The target is a coiled coil domain-containing protein from a Saprospirales bacterium, possibly a single domain of it. The site lies on two helical stretches, one mostly acidic and the other rich in lysine, with a few hydrophobic side chains among the charges.

Target sequence: MDRDEFKSKAKKQINELFDRIEELEKKQEEVKHTADKKYEEQLKKLKEEKSMLKKRYEELEDVAEERWDEARDAFNKSADSFQKGFNELASIVRL

The starting binder is a 121-residue nanobody: QVQLQESGGGLVQPGGSLRLSCAASGRNFSIYTMSWFRQAPGKEREFVATAGSASGSTFYADSVQGRFTVSRDNAKNTVYLQMNSLKPEDTAVYYCAIGLGIRDERDYDYWGQGTQVTVSS

The predicted pose of the binder on its target:
Amino acid sequence: MDRDEFKSKAKKQINELFDRIEELEKKQEEVKHTADKKYEEQLKKLKEEKSMLKKRYEELEDVAEERWDEARDAFNKSADSFQKGFNELASIVRL
Amino acid sequence: QVQLQESGGGLVQPGGSLRLSCAASGRNFSIYTMSWFRQAPGKEREFVATAGSASGSTFYADSVQGRFTVSRDNAKNTVYLQMNSLKPEDTAVYYCAIGLGIRDERDYDYWGQGTQVTVSS
Repeated sequence: MDRDEFKSKAKKQINELFDRIEELEKKQEEVKHTADKKYEEQLKKLKEEKSMLKKRYEELEDVAEERWDEARDAFNKSADSFQKGFNELASIVRL
Repeated sequence: QVQLQESGGGLVQPGGSLRLSCAASGRNFSIYTMSWFRQAPGKEREFVATAGSASGSTFYADSVQGRFTVSRDNAKNTVYLQMNSLKPEDTAVYYCAIGLGIRDERDYDYWGQGTQVTVSS
């Protein structure tokens, strides 16, 4: 997969992941499920992972060719970590 | 270099409408949330509305729900706020913000300079 194709797919992946957490937060506002300490702790962790994944994506756009594989692997690891954190959050609220 | 420019503020009578725009440049912002906050004289800045990153999720402060509509145009890197049924209590400087948050201003990285909205007879 060439570099431009990977960036395009990474952008789509990030949009989908971030939309899913936004949808979950909207639904939780409707249910008023705000007292659960486990939910709040996991949501805080997931927001930190969201910020890191954004940073890794921005690095993909600026990285020199010889460091491309390292930046790509860091992005993939960050995306995997975010997905696992989201799955844990979703299991707490039965999504 | 990221720049945000608000427009569309002004003086309007109670019950009137205004449409705010905020054009962003310097980066593609499709993965970011775009939001409006406002600050009335002598008050802390407060959340107004957020347009979600990609799909059309929208979020509103209770005080504006049903009267304001936030939207975005990713091709233009622009967020809009349609304000209907305006009340004197809506008088404030309105700020555009871009980041990864929804309601918490601390989650926003980029801020405009603000546009004045005044609702008065």

Numbering runs sequentially along each chain, without an antibody scheme, and swaps always refer to the binder. All structures and binding outcomes here are computed, and none was measured in an assay. Each round is built on, and compared with, the best design so far.

Round 1, Ser30→Thr in CDR1, is predicted to impair binding. The serine only grazes the target's Lys11 and Asn15, and the threonine variant cannot be placed with confidence. Such faint contacts do not explain the cost of one methyl group, and the swap is dropped.

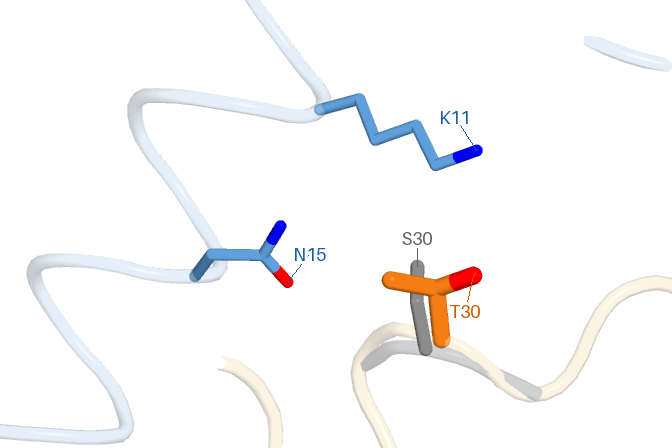
Ser30→Thr near the target's Lys11 and Asn15, with the old side chain gray, the new one orange and target residues blue. Here and below, any dashes link polar atoms that lie close in one sampled model; the text goes by what most predictions agree on, which may be fewer bonds.

With Ser30→Asp/Ala54→Ser in round 2, predicted affinity is higher. Asp30 packs against the target's Lys11 and forms a salt bridge with it. In CDR2, Ser54 keeps the backbone hydrogen bond to the target's Asp19 but loses alanine's packing on Asn15. The new charge pair is the likeliest source of the gain, though it is not isolated. Both swaps carry forward.

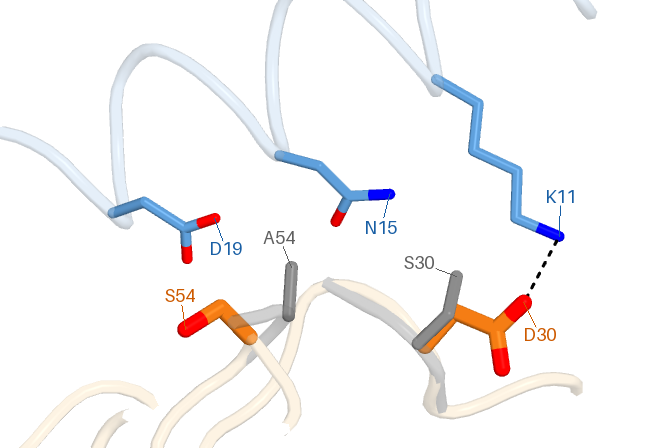
Ser30→Asp/Ala54→Ser with the target's Lys11, Asn15 and Asp19.

In round 3, Tyr32→Phe/Ser53→Gly has a strongly negative predicted effect and leaves no reliable pose. Each swap removes a hydroxyl: Tyr32 hydrogen-bonds to the target's Glu58, and Ser53 to Asp19 and Glu22. Losing donors beside these carboxylates could account for the result, and the pair is discarded.

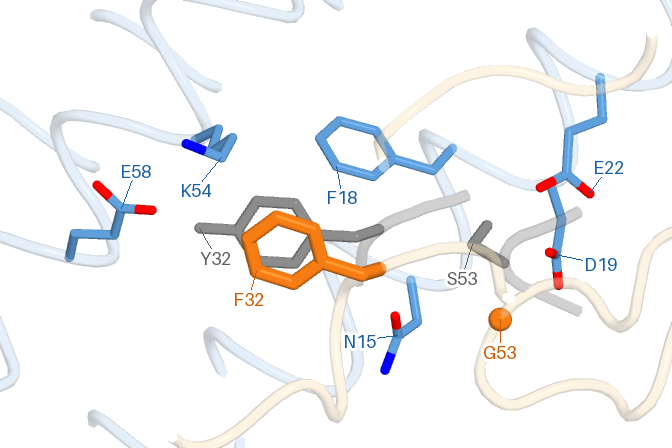
Tyr32→Phe/Ser53→Gly with the target's Asp19, Glu22, Lys54 and Glu58.

Round 4, Tyr32→Asp/Thr58→Asn, is predicted to impair binding severely, and its placement is uncertain. Aspartate would remove the ring lying against the target's Lys54 and bring a like charge near Glu58. The binder's Thr58 bonds to the target's Lys26 through backbone, so its side chain's role is less clear. Neither swap is kept.

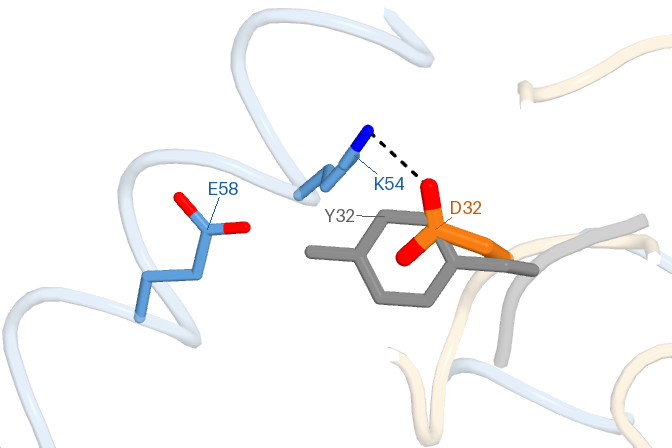
Tyr32→Asp beside the target's Lys54 and Glu58.

For Gly52→Leu/Arg103→Leu in round 5, predicted affinity is far lower, with no trustworthy pose. Gly52 in CDR2 just brushes the target's Glu22, where leucine may not fit. In CDR3, leucine cannot replace the salt bridge from Arg103 to the target's Glu29. Either could be responsible, and both are rejected.

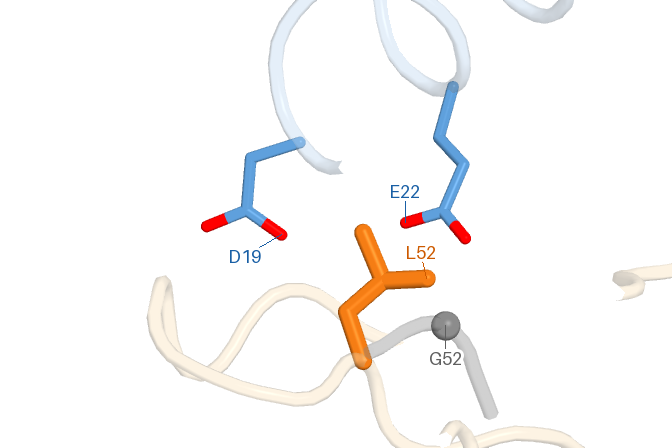
Gly52→Leu near the target's Asp19 and Glu22.

The predicted effect of Thr58→Tyr/Leu100→Met in round 6 is strongly negative, and the binder's position becomes uncertain. Leu100 in CDR3 packs against the target's Phe18, Lys50 and Lys54, a surface that flexible methionine may fit less well. A bulky ring at 58 might also disturb the backbone bond to the target's Lys26. The pair is set aside.

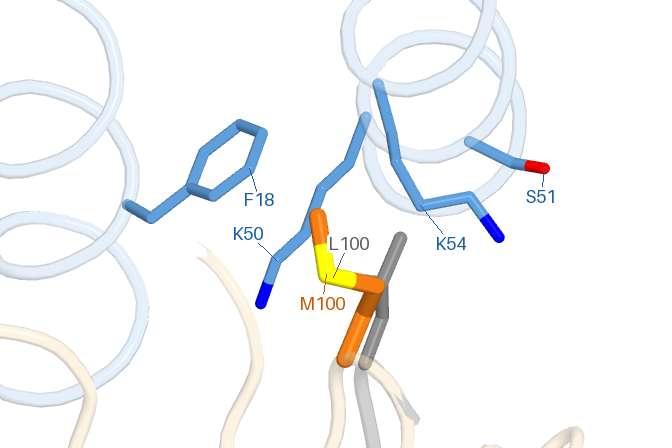
Leu100→Met among the target's Phe18, Lys50, Ser51 and Lys54.

Round 7, Leu100→Ile/Arg106→Ser, is predicted to improve binding. Ile100 keeps the backbone bond to the target's Lys50 and the packing on both lysines, while trading Phe18 for Ser51. The binder's Ile102 loses its packing on Glu22, and position 106 makes no lasting contact before or after. These changes do not clearly explain the gain. Both swaps are retained.

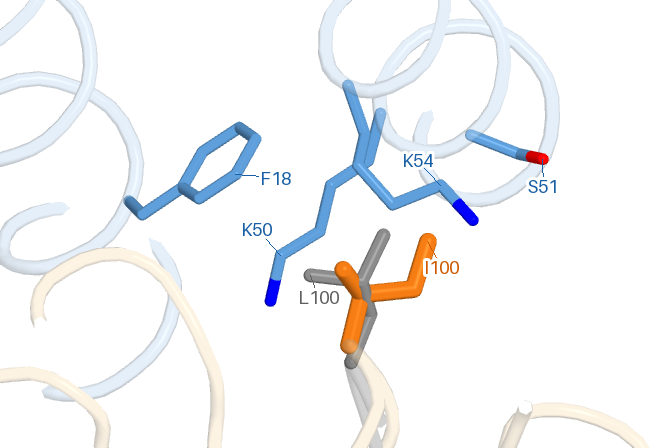
Leu100→Ile among the target's Phe18, Lys50, Ser51 and Lys54.

With Ser57→Tyr/Tyr108→Met in round 8, the predicted effect is positive. The CDR2 serine hardly reaches the target, whereas tyrosine hydrogen-bonds to Glu23 and packs on Glu23 and Lys26. The binder's Ile31 and Ser55 gain packing on Phe18 and Glu22, respectively, although Asn28 loses a hydrogen bond to Lys11, and Ser53 and Ser54 each lose one to Asp19. Position 108 has no stable contact in either form, so the new tyrosine is the more plausible contributor. The pair joins the best design so far.

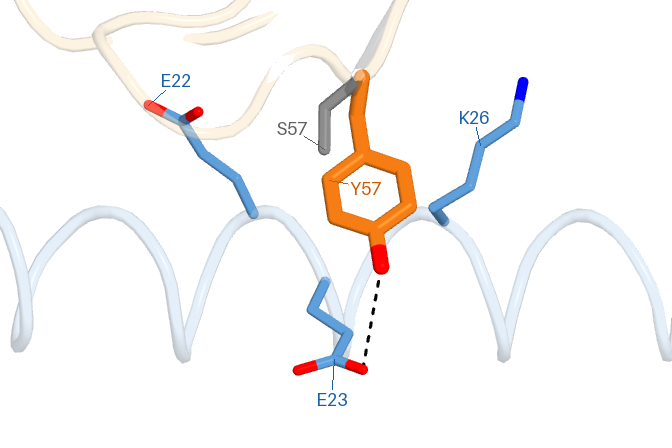
Ser57→Tyr with the target's Glu22, Glu23 and Lys26.

Round 9 tests Phe59→Tyr/Ile102→Pro, and predicted affinity is much lower, without a dependable pose. Phe59 packs on the target's Glu25 and Lys26, and Ile102 against Glu25 and its surroundings. Proline could distort CDR3, or the added hydroxyl could crowd this patch. Neither is adopted.

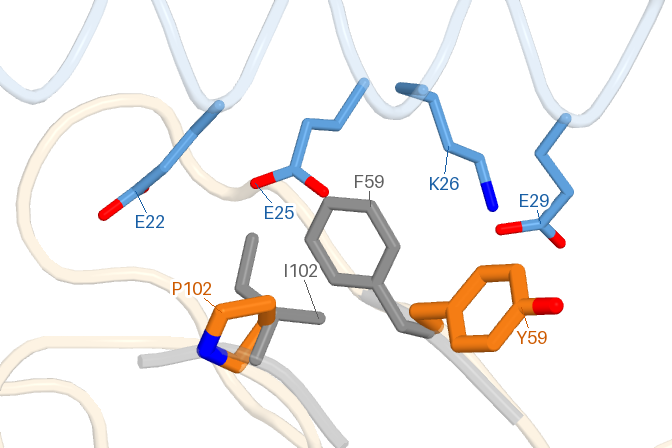
Phe59→Tyr/Ile102→Pro laid onto the earlier pose, with the target's Glu22, Glu25, Lys26 and Glu29.

Ser54→His, in round 10, is predicted to improve binding. Serine at this stage offers only a hydrogen bond to the target's Asp19. Histidine also makes that bond and packs on both Asn15 and Asp19, suggesting that a polar ring covers this spot better. This single swap carries forward.

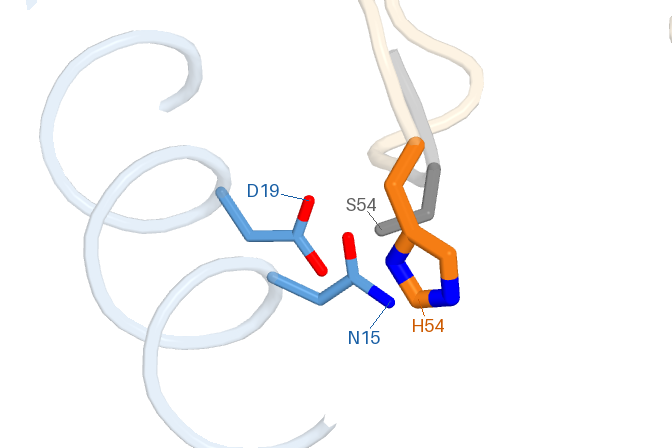
Ser54→His beside the target's Asn15 and Asp19.

In round 11, Thr33→Tyr/His54→Arg is predicted to impair binding sharply. Thr33 in CDR1 scarcely meets the target's Glu22, while tyrosine packs on Phe18 and Glu22 and hydrogen-bonds to Asp19 and the nearby backbone. Arg54 forms a salt bridge with Asp19. However, the pose shifts: the binder's Ser53 loses both hydrogen bonds to Glu22, and Ile31 leaves Phe18. The larger side chains appear to gain contacts at the expense of the existing fit, and both are dropped.

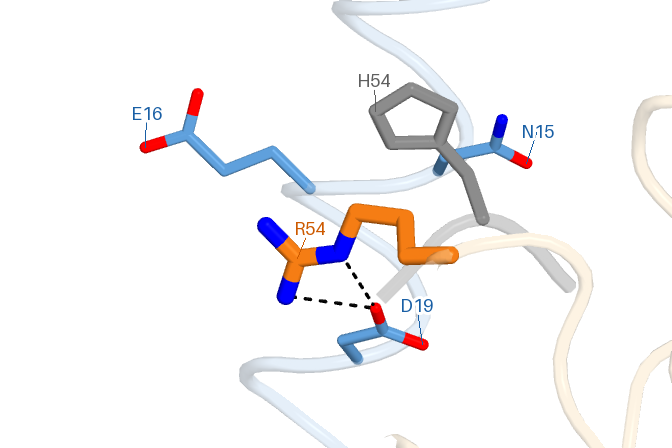
His54→Arg with the target's Asn15, Glu16 and Asp19, the old binder laid onto the new pose.

Asp109→Leu in round 12 has a large negative predicted effect, and no credible pose emerges. This CDR3 aspartate forms a salt bridge with the target's Lys54, which leucine cannot do. Because the swap is made alone, it singles out Asp109 as important, probably for its charge. The aspartate stays.

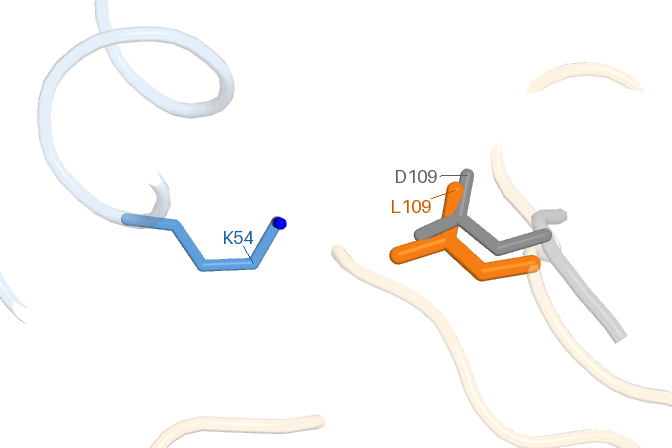
Asp109→Leu beside the target's Lys54.

Predicted affinity for Asp30→Gln/Tyr57→Phe in round 13 is far lower. Gln30 reduces the salt bridge with the target's Lys11 to a hydrogen bond, and Phe57 still packs but cannot bond to Glu23. The binder's Ser55 loses its hydrogen bonds to Asp19 and Glu22, and its Asp104 comes close to the like-charged Glu25. Extra packing elsewhere apparently cannot offset these polar losses, so the pair is rejected.

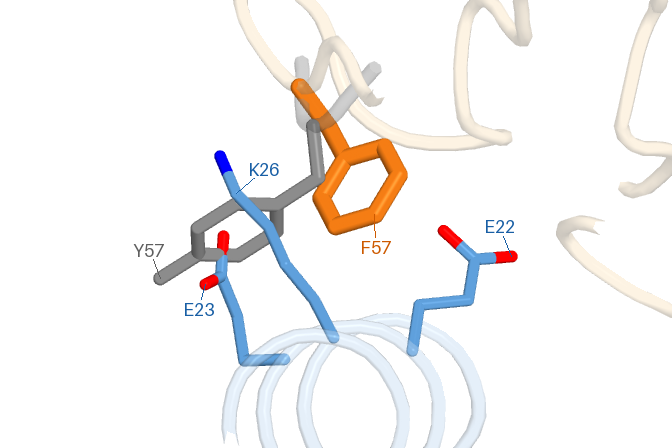
Tyr57→Phe with the target's Glu22, Glu23 and Lys26.

Round 14, Arg103→Ser/Asp107→Asn, is predicted to impair binding greatly and gives no secure placement. Arg103 now bridges to the target's Glu25 and Glu29, and Asp107 to Lys47. Neutralizing both probably removes CDR3's charge pairing with both helical stretches, though their shares cannot be separated. The original residues remain.

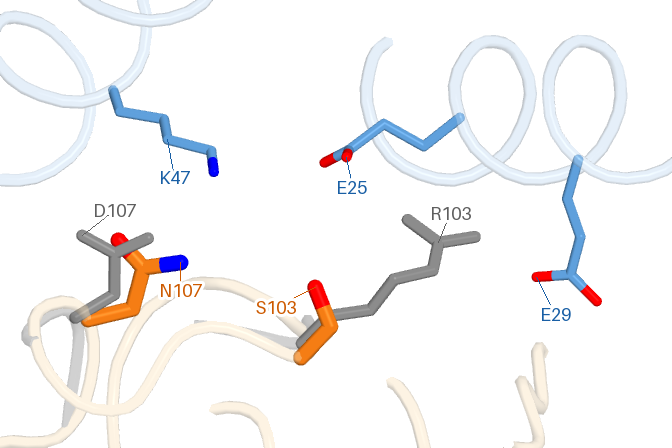
Arg103→Ser/Asp107→Asn laid onto the earlier pose, with the target's Glu25, Glu29 and Lys47.

With Ile31→Leu/Tyr57→Arg in round 15, predicted affinity is much lower. Ile31 in CDR1 packs on the target's Ile14, Phe18, Lys54 and Tyr57, but leucine loses Phe18 and Lys54. The binder's Arg57 gains salt bridges to Asp19 and Glu23 yet leaves Lys26, while His54 and Ser55 lose hydrogen bonds to Asp19. The new charge pairs seem not to repay the lost fit, and neither swap is kept.

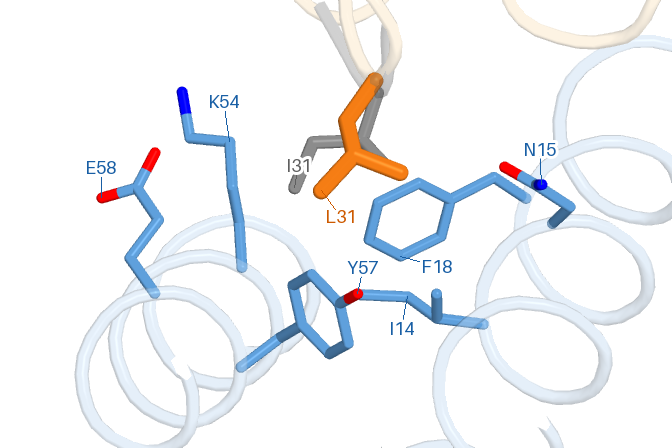
Ile31→Leu with the target's Ile14, Phe18, Lys54 and Tyr57.

In round 16, the predicted effect of Ile31→Asp/Ser55→Ala is strongly negative, with the pose unresolved. Aspartate would put a charge against the target's hydrophobic patch, and alanine lacks the hydroxyl for Ser55's bond to Glu22. Both are plausible causes, and the pair is discarded.

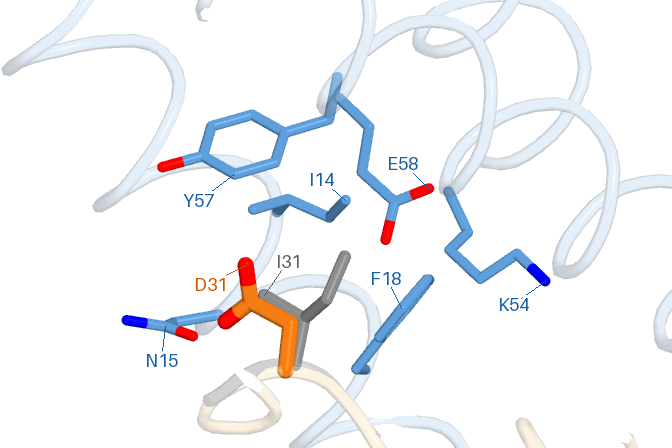
Ile31→Asp laid onto the earlier pose, with the target's Ile14, Phe18, Lys54 and Tyr57.

The best design overall comes from round 10 and carries Ser30→Asp/Ala54→His/Ser57→Tyr/Leu100→Ile/Arg106→Ser/Tyr108→Met. Its predicted affinity is far higher than at the start, and its interface is modelled with confidence.

Final sequence: QVQLQESGGGLVQPGGSLRLSCAASGRNFDIYTMSWFRQAPGKEREFVATAGSHSGYTFYADSVQGRFTVSRDNAKNTVYLQMNSLKPEDTAVYYCAIGIGIRDESDMDYWGQGTQVTVSS

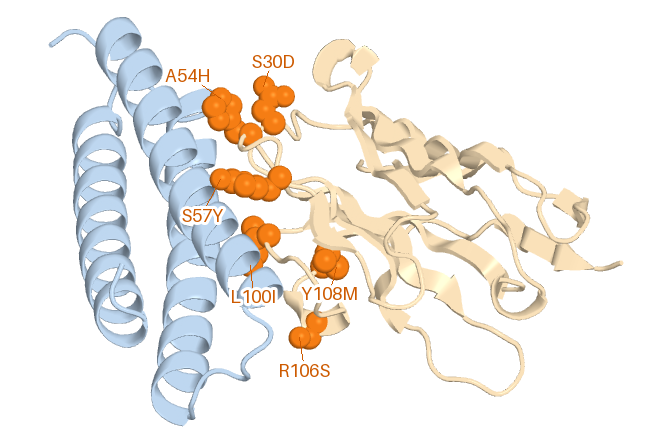
The final complex, with the target pale blue, the binder pale orange and side chains that differ from the start as orange spheres.

For this target, the predictions favor a compact hydrophobic contact surrounded by matched charges. The binder's Ile31 covers the target's Ile14, Phe18 and Tyr57, while Ile100, Ile102 and Phe59 lie against lysine and glutamate side chains. Acidic binder residues meet the target's lysines: Asp30 with Lys11, Asp104 and Asp107 with Lys47, and Asp109 with Lys54. The binder's Arg27 pairs with Glu58, and its Arg103 with Glu25 and Glu29.

The remaining acidic surface is served by hydrogen-bond donors on the binder: Tyr32 for Glu58, His54 for Asp19, Ser53 and Ser55 for Glu22, and Tyr57 for Glu23. The predictions disfavor removing these hydroxyls or neutralizing the tested salt bridges, as well as bulk at 33 or 52, arginine at 54 or 57, and proline at 102. Most of these cautions rest on paired swaps; only the gain from histidine at 54 and the losses from threonine at 30 and leucine at 109 are isolated.